The starting design is an antibody Fv, with a heavy chain (HC) and a light chain (LC), set against a YafQ family toxin from a type II toxin-antitoxin system of Lactobacillales. All structures and changes in binding described here come from computation, and none has been measured.

Target sequence: MNKIRFTSAFKRDYKRYKKKHYPMTKIDKAICLIASEEIDILINQYRLHNLKGEWQGYKELHVDGDTLIIYIDQKGIVTLTRLGTHDQLF

Starting design: VH: QVQLVQSGAEVKKPGSSVKVSCKASGGDYLFASIHWVRQAPGQGLEYLGYILIIILLANYNEKFKGRVTITADKSTSTAYMELSSLRSEDTAVYYCARSGVSDRDDGFLYWGQGTMVTVSS VL: DVVMTQSPLSLPVTLGQPASISCRSSQSLEDSDGSNLLYWFQQRPGQSPRRLIYKASNRTSGVPDRFSGSGSGTDFTLKISRVEAEDVGVYYCMQGFKNPYTFGQGTKLEIK

This is the structural model for those sequences.
């Protein structure tokens, strides 16, 4: 199980989604899969992939068609960095 | 200001179970982890496990796996530790501690007042 | 499990004199960002533990500056520059690098 950390930006993003009544169980499930190192599920069902450019070293997954989580994994320590739409994050 | 308030002292018979509560106030409870530590009389500190609140995922010290259950209720900001099949060796003060996600909150900045659990026949 | 070894286990000190407590870990506590996940706690008689130092060398807010932490990798030290009567208690180091988290045996500080 990975050690999970949150940036201040991720915490604000998460609260914003909660306030607008997004089904937060979708986000929580994605976080649980990251913590449990369910990589095959993340690749096949959440389109997990590596980011480029200014996000070099970061990973992105899709919670649903428009909602993304950006995070970085450094030696089993995961920092959840952003949550939002493609337009909000890029 | 973060505070952790635990349930009161308990006297239990061998073979029974105990459930200790830890109510958190203040801070970002949702993004915290709640850790459980015990201290037998005159002894050092011993780690039991934790729960990551946001996803309600518990992790246990293997020494206690099978006897300890750690849960939480997000709506009441309360974590619980249940220890089953109690033995006299489980007599201890049980503490909850909070570890947040910032450098300042990491490493058990906040502790509950402790709950004495006495196991005797 | 990561084994934490403190020395001394008993530390009688004359009021106003310095004190030093050693903590050794069975493996490196260095995190990916170069910080060391080593923590120091004070437990006064009858009280819950109180965090003094986080990440080896950072003093918790409100902790007197006579307390300092140092070290890296596997060797860590807590120092008290001038012991006061209120410093009586048991001191623990803890590693937060690898589950299960583990504590040193404790060092009982007493005034001679």
């Amino acid at each position: 199980m990975n050690k999970i950390r949150f940036t201040s930006a991720f915490k604000r993003d998460y609260k914003r989604y909660k306030k607008k009544h997004y089904p937060m169980t979708k986000i929580d499930k994605a976080i649980c899969l990251i913590a449990s190192e369910e990589i095959d599920i993340l690749i096949n069902q959440y389109r997990l992939h590596n980011l480029k450019g200014e996000w070099q070293g970061y990973k992105e997954l899709h919670v649903d068609g428009d909602t993304l989580i950006i995070y970085i994994d450094q030696k089993g320590i995961v920092t959840l960095t952003r949550l939002g739409t493609h337009d909000q994050l890029f | 200001q973060v505070q952790l308030v635990q349930s009161g002292a308990e006297v239990k018979k061998p073979g029974s179970s105990v459930k200790v509560s830890c109510k958190a106030s203040g801070g970002d409870y949702l993004f915290a982890s709640i850790h459980w530590v015990r201290q037998a009389p005159g002894q050092g500190l011993e780690y039991l496990g934790y729960i990551l609140i946001i996803i309600l995922l518990a992790n246990y010290n293997e020494k206690f796996k099978g006897r300890v259950t750690i849960t939480a209720d997000k709506s009441t900001s309360t974590a619980y530790m249940e220890l089953s099949s109690l033995r006299s060796e489980d007599t201890a003060v049980y503490y909850c501690a909070r570890s947040g996600v910032s450098d300042r909150d990491d490493g058990f900045l906040y502790w509950g007042q402790g709950t004495m659990v006495t196991v005797s026949s | 499990d990561v084994v934490m070894t403190q020395s001394p286990l008993s530390l009688p000190v004359t009021l106003g004199q310095p004190a030093s407590i050693s903590c050794r870990s069975s493996q490196s506590l260095e995190d990916s960002d170069g910080s060391n996940l080593l923590y120091w706690f004070q437990q006064r008689p009858g009280q819950s533990p109180r965090r003094l130092i986080y990440k080896a060398s950072n003093r918790t807010s409100g902790v007197p500056d006579r307390f300092s932490g140092s070290g890296s990798g596997t060797d860590f030290t807590l120092k008290i520059s001038r012991v006061e009567a209120e410093d009586v208690g048991v001191y623990y180091c803890m590693q937060g690098f690898k589950n299960p988290y583990t504590f040193g045996q404790g060092t009982k500080l007493e005034i001679k």

Residues are numbered sequentially along each chain. The HC supplies a largely hydrophobic surface: its L30, F31, L52, I54 and V101 gather around target F6 and Y14. HC I55 lies against a target helix, and HC Y50, L57 and N59 surround target M1. Salt bridges join HC D28 to target K15 and HC K74 to target D28. On the LC side, D31 pairs with target R5, S32 rests against target Q74, and the backbone of G96 hydrogen-bonds to target K3.

Trial 1. What happens with three mutations in HC CDR2: I to V at position 54, L to P at position 57 and N to G at position 59? HC I54 touches target F6 and Y14, and the other two touch target M1.

Result: The trio is predicted to diminish binding greatly, and the starting design is kept. The variant cannot be placed reliably on the target, so its contacts are unknown. Valine offers less hydrophobic surface, while proline and glycine could reshape the loop, but no single mutation can be blamed.

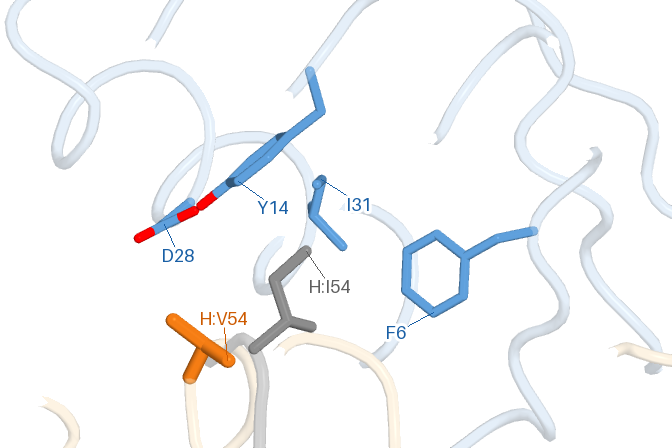
HC I to V at position 54 with target F6, Y14, D28 and I31; in close-ups the old side chain is gray, the new one orange and target residues blue. The close-ups each come from a single predicted structure, whose polar contacts are dashed; only those that persist from model to model count as bonds in the text.

Trial 2. What does S to G at position 32 of the LC do? This CDR1 serine rests against target Q74.

Result: The mutation is predicted to boost binding and gives the best design so far. Glycine only grazes target Q74 and K75, but LC E30 gains a backbone hydrogen bond to K75, and LC F97 settles against target K75 and I77. Removing the side chain may give the loop the room or flexibility to let these neighbors engage.

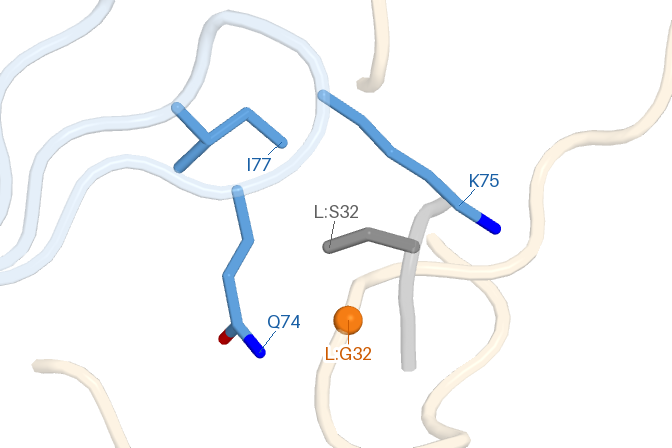
LC S to G at position 32, beside target Q74, K75 and I77.

Trial 3. With LC G32 carried forward, how does S to M at position 102 of the HC fare? The serine, in CDR3, lightly brushes target F6 and K11.

Result: This variant is expected to be a much weaker binder and is dropped. Methionine lies against target S8 and K11. Some contacts form elsewhere, but HC F31 leaves target K15, HC D106 loses its salt bridge to target K3, and LC E30 loses its bond to target K75. The longer side chain may push the binder into a less favorable seat.

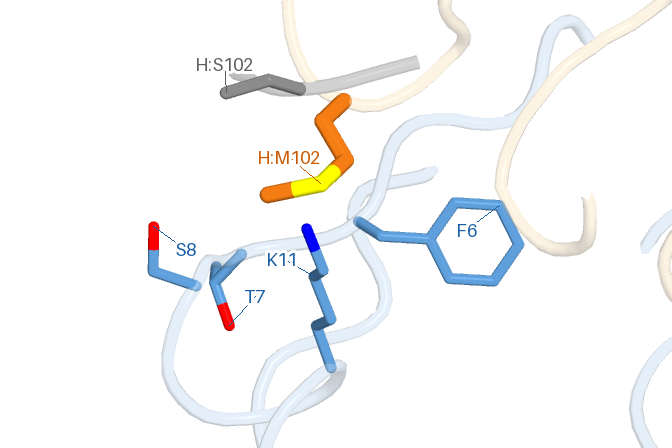
HC S to M at position 102, with target F6, T7, S8 and K11.

Trial 4. What about D to K at position 103 of the HC? This CDR3 aspartate shares a backbone-to-backbone hydrogen bond with target F6.

Result: The charge reversal is predicted to destabilize the complex severely and is not kept. Lysine finds no lasting contact, and the same links to target K15, K3 and K75 disappear as in trial 3. A positive charge is probably unwelcome along a stretch of target that carries R5 and K11.

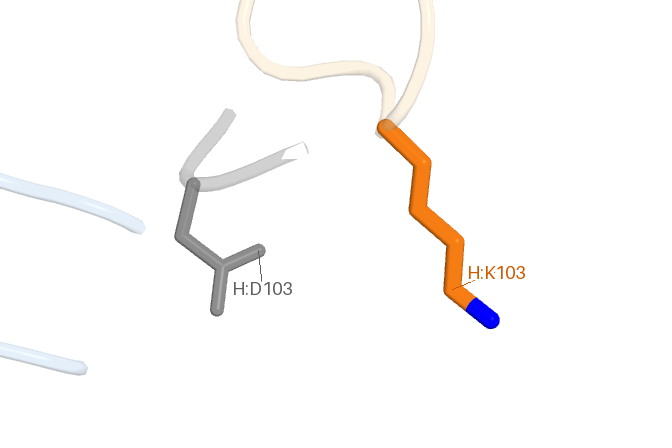
HC D to K at position 103, with the old binder laid onto the new pose and no target residue near enough to draw.

Trial 5. What follows from G to N at position 32 of the LC, where glycine only skims target Q74 and K75?

Result: Asparagine is predicted to be strongly deleterious, so glycine stays. The new side chain touches both target residues and hydrogen-bonds to the backbone of Q74, yet LC E30 and F97 lose their hold on target K75, and HC D106 parts from target K3. A side chain here seems to make its own contacts at the expense of others.

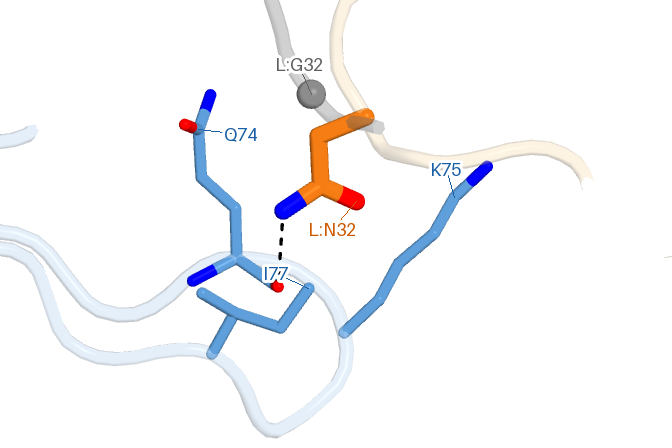
LC G to N at position 32, with target Q74, K75 and I77.

Trial 6. How do I to M at position 55 and D to S at position 103 of the HC combine with L to V at position 37 of the LC? HC I55 contacts target D28, I31 and C32, HC D103 has its backbone bond to target F6, and LC L37, in CDR1, grazes target K3 and I77.

Result: Together they are predicted to diminish binding sharply, and none is retained. Methionine shifts along the target helix to I31, C32 and A35, serine has no stable partner, and valine brushes only target K3. HC Y50 and L52 also lose touch with target M1 and I4, respectively. The hydrophobic surface may be seated less well, though the mutations' effects cannot be separated.

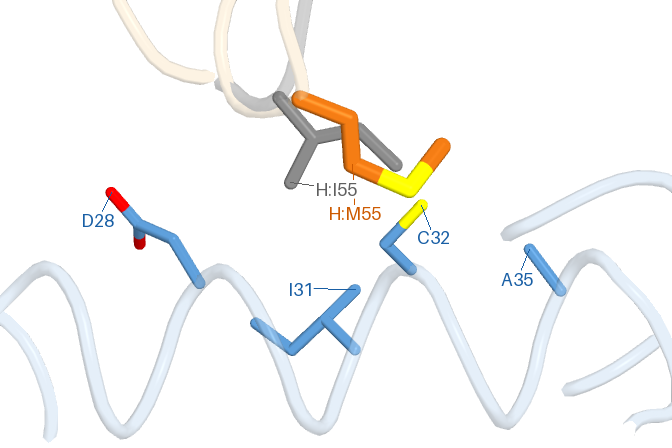
HC I to M at position 55, against target D28, I31, C32 and A35.

Trial 7. What is the effect of N to I at position 59 of the HC, where asparagine lies against target M1?

Result: The mutation is predicted to be neutral, and asparagine is kept. Isoleucine makes no persistent contact, and HC Y50 and L57 also release target M1, while LC K98 picks up target N2. Packing around the target's first residue may be worth little, or the new contact may offset its loss.

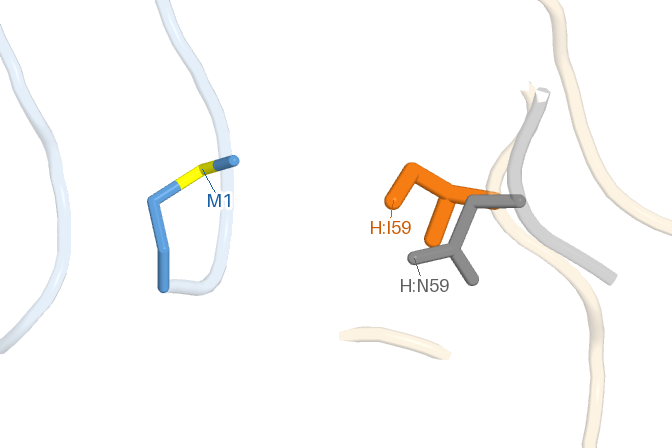
HC N to I at position 59, near target M1.

Trial 8. What happens with Y to D at position 101 of the LC? This CDR3 tyrosine hydrogen-bonds to target K3.

Result: Aspartate is predicted to stabilize the complex and joins LC G32 in the best design so far. It forms a salt bridge with target K3, which gives up its pairing with HC D106. LC N99 now lies against that lysine and hydrogen-bonds both to it and to the backbone of target M1. A short acidic side chain probably complements the lysine's charge while leaving space for the asparagine.

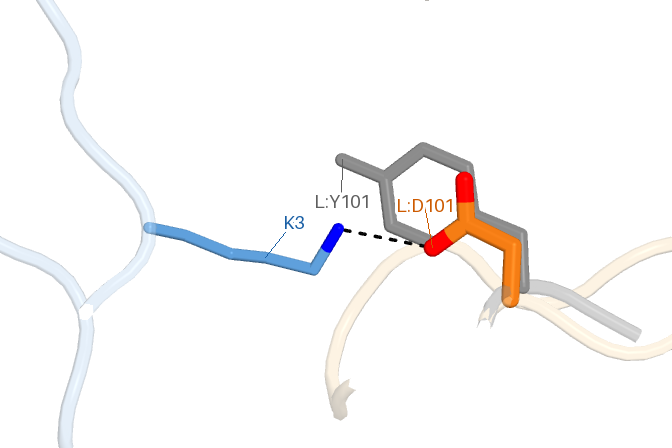
LC Y to D at position 101, with target K3.

Trial 9. How does this design respond to D to E at position 103 of the HC? The aspartate now makes only glancing contact with target F6 and T7.

Result: Predicted binding is about the same, and aspartate remains. Glutamate keeps the charge and reaches far enough to rest on target T7, which apparently adds little by itself.

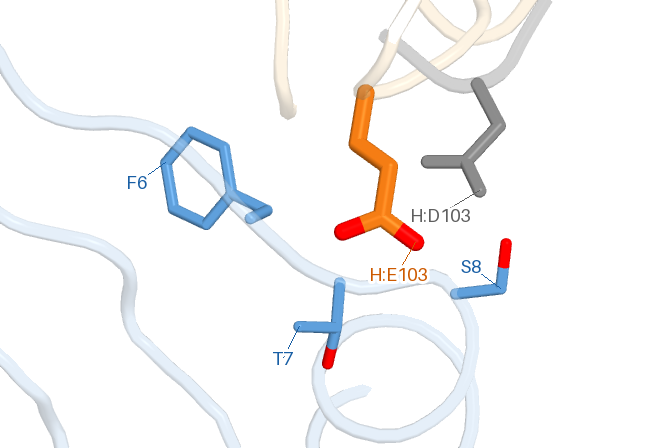
HC D to E at position 103, with target F6, T7 and S8 and the old binder laid onto the new pose.

Trial 10. And D to N at position 103 of the HC, starting from the same light contact with target F6 and T7?

Result: This too is predicted to be neutral and is not adopted. Asparagine grazes the same residues, suggesting that a negative charge is dispensable here in this design.

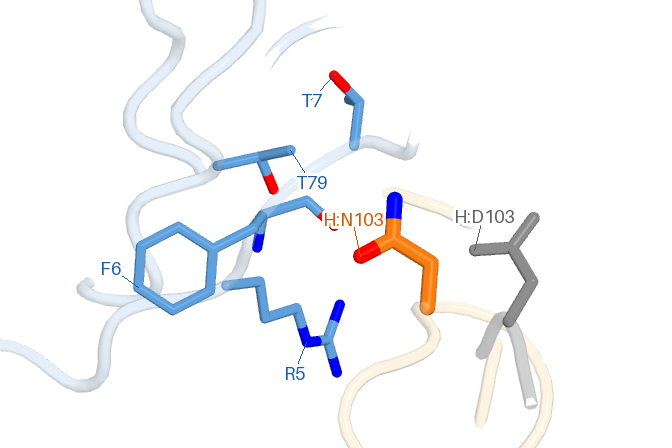
HC D to N at position 103, with target R5, F6, T7 and T79 and the old binder laid onto the new pose.

Trial 11. What comes of D to A at position 28 and I to V at position 55 of the HC, plus G to L at position 32 of the LC? HC D28, in CDR1, pairs with target K15, HC I55 touches target D28, I31 and C32, and LC G32 skims target Q74 and K75.

Result: The variant is expected to be a weaker binder and is set aside. Alanine loses the salt bridge, while valine keeps the same helix partners. Leucine reaches target I72 and Q74, but the bond from LC E30 to target K75 goes. Both the missing charge pair and the added bulk at LC position 32 are plausible causes, and this trial isolates neither.

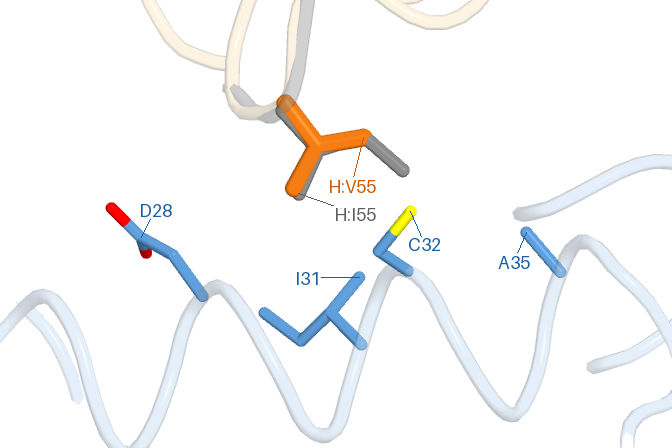
HC I to V at position 55, with target D28, I31, C32 and A35.

Trial 12. What about V to D at position 101 and D to E at position 103 of the HC, with L to I at position 37 of the LC? In the best design so far, HC V101 in CDR3 has no lasting target contact, HC D103 brushes target F6 and T7, and LC L37 brushes target R5 and I77.

Result: The combination is predicted to be beneficial, and all three mutations are carried forward. HC E103 rests on target T7 and hydrogen-bonds to the backbone and side chain of target S8. HC D101 just reaches target K11, and LC I37 grazes target R5. HC G100 gains a backbone hydrogen bond to target K11 and LC D33 meets target Q74, although LC E30 loses its bond to target K75. An extra acid near target K11 may help. Since the glutamate alone is neutral in trial 9, the gain probably needs at least one of the other mutations.

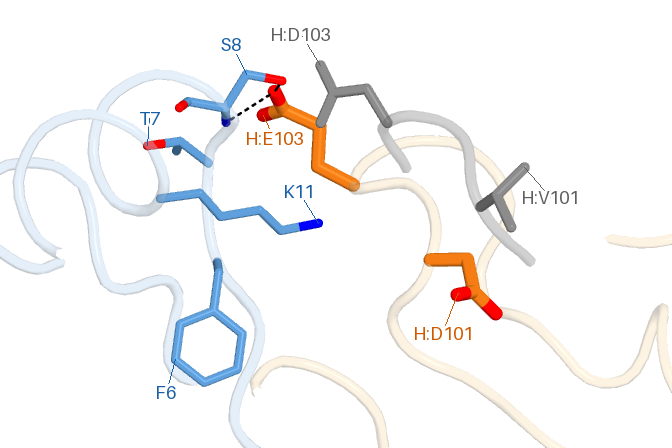
HC D to E at position 103 and V to D at position 101, with target F6, T7, S8 and K11 and the old binder laid onto the new pose.

Trial 13. What does E to L at position 103 of the HC do, given that glutamate touches target T7 and hydrogen-bonds to target S8?

Result: Binding is predicted to be essentially unchanged, and glutamate stays. Leucine lies across target R5, F6, T7 and T79, and the backbone bond to target K11 passes from HC G100 to HC D101. Broader packing may make up for the lost hydrogen bonds.

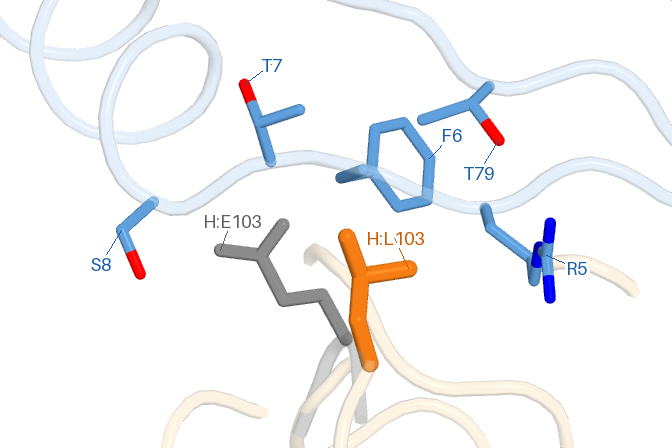
HC E to L at position 103, with target R5, F6, T7, S8 and T79.

Trial 14. How does N to L at position 99 of the LC fare? This CDR3 asparagine sits against target K3 and hydrogen-bonds to it and to the backbone of target M1.

Result: The mutation is predicted to diminish binding and is rejected. Leucine still touches target K3, but its side chain cannot form hydrogen bonds. As the two residues are similar in size, the polar amide is probably what matters.

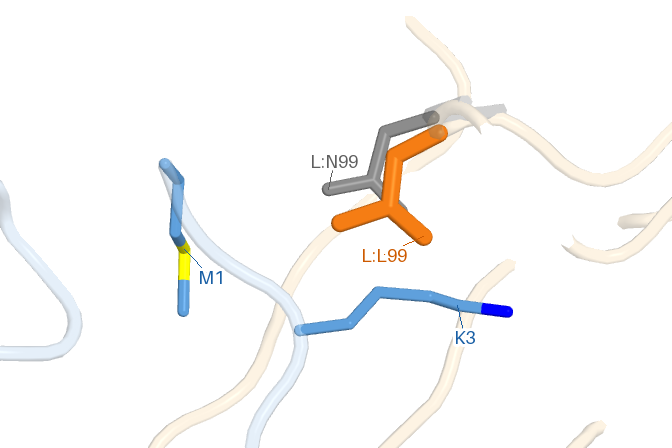
LC N to L at position 99, with target M1 and K3.

Trial 15. What happens with F to M at position 97 of the LC, where the CDR3 phenylalanine leans on target K75 and I77?

Result: The exchange is predicted to be neutral, and phenylalanine is retained. Methionine covers the same residues, so this spot appears to accept a sizable hydrophobic side chain with or without a ring.

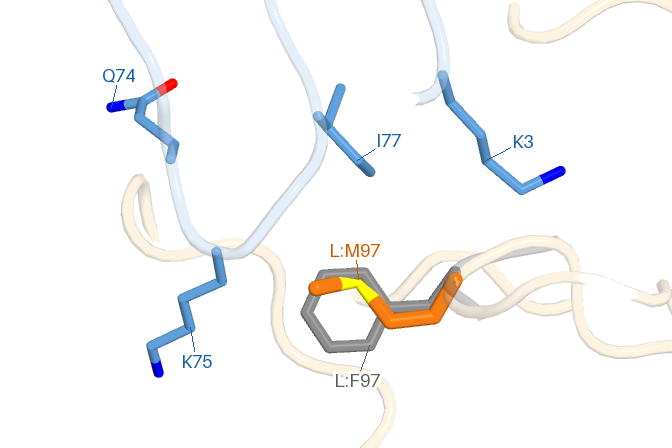
LC F to M at position 97, with target K3, Q74, K75 and I77.

The best design overall is that of trial 12, which is expected to be a much stronger binder than the start and has a confidently modelled interface. It differs from the start by LC G32, I37 and D101 and by HC D101 and E103.

Final design: VH: QVQLVQSGAEVKKPGSSVKVSCKASGGDYLFASIHWVRQAPGQGLEYLGYILIIILLANYNEKFKGRVTITADKSTSTAYMELSSLRSEDTAVYYCARSGDSERDDGFLYWGQGTMVTVSS VL: DVVMTQSPLSLPVTLGQPASISCRSSQSLEDGDGSNILYWFQQRPGQSPRRLIYKASNRTSGVPDRFSGSGSGTDFTLKISRVEAEDVGVYYCMQGFKNPDTFGQGTKLEIK

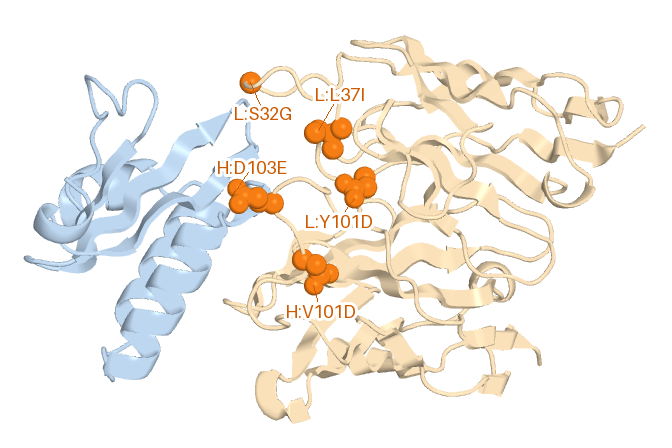
The whole final complex, with the target pale blue, the binder pale orange and side chains that differ from the start as orange spheres.

What does this target want from a binder? The predictions favor a hydrophobic HC surface flanked by polar partners for the target's lysines. In the best design, HC L30, F31, L52 and I54 cover target I4, F6 and Y14, HC I55 meets the helix at target I31 and C32, and HC D28 pairs with target K15, though none of these binder positions is tested alone.

The clearest preferences lie in the LC: an aspartate at position 101 for target K3, a hydrogen-bonding amide at position 99, and glycine at position 32. Either phenylalanine or methionine serves at LC position 97. HC position 103 accepts aspartate, glutamate, asparagine or leucine, while an acid at HC position 101, near target K11, is supported only as part of a combination.

The predictions argue against lysine at HC position 103, methionine at HC position 102, leucine at LC position 99, a side chain at LC position 32, and the combined valine, proline and glycine mutations in HC CDR2. They favor judging a mutation by the whole interface, since a residue can gain contacts while the design loses predicted binding.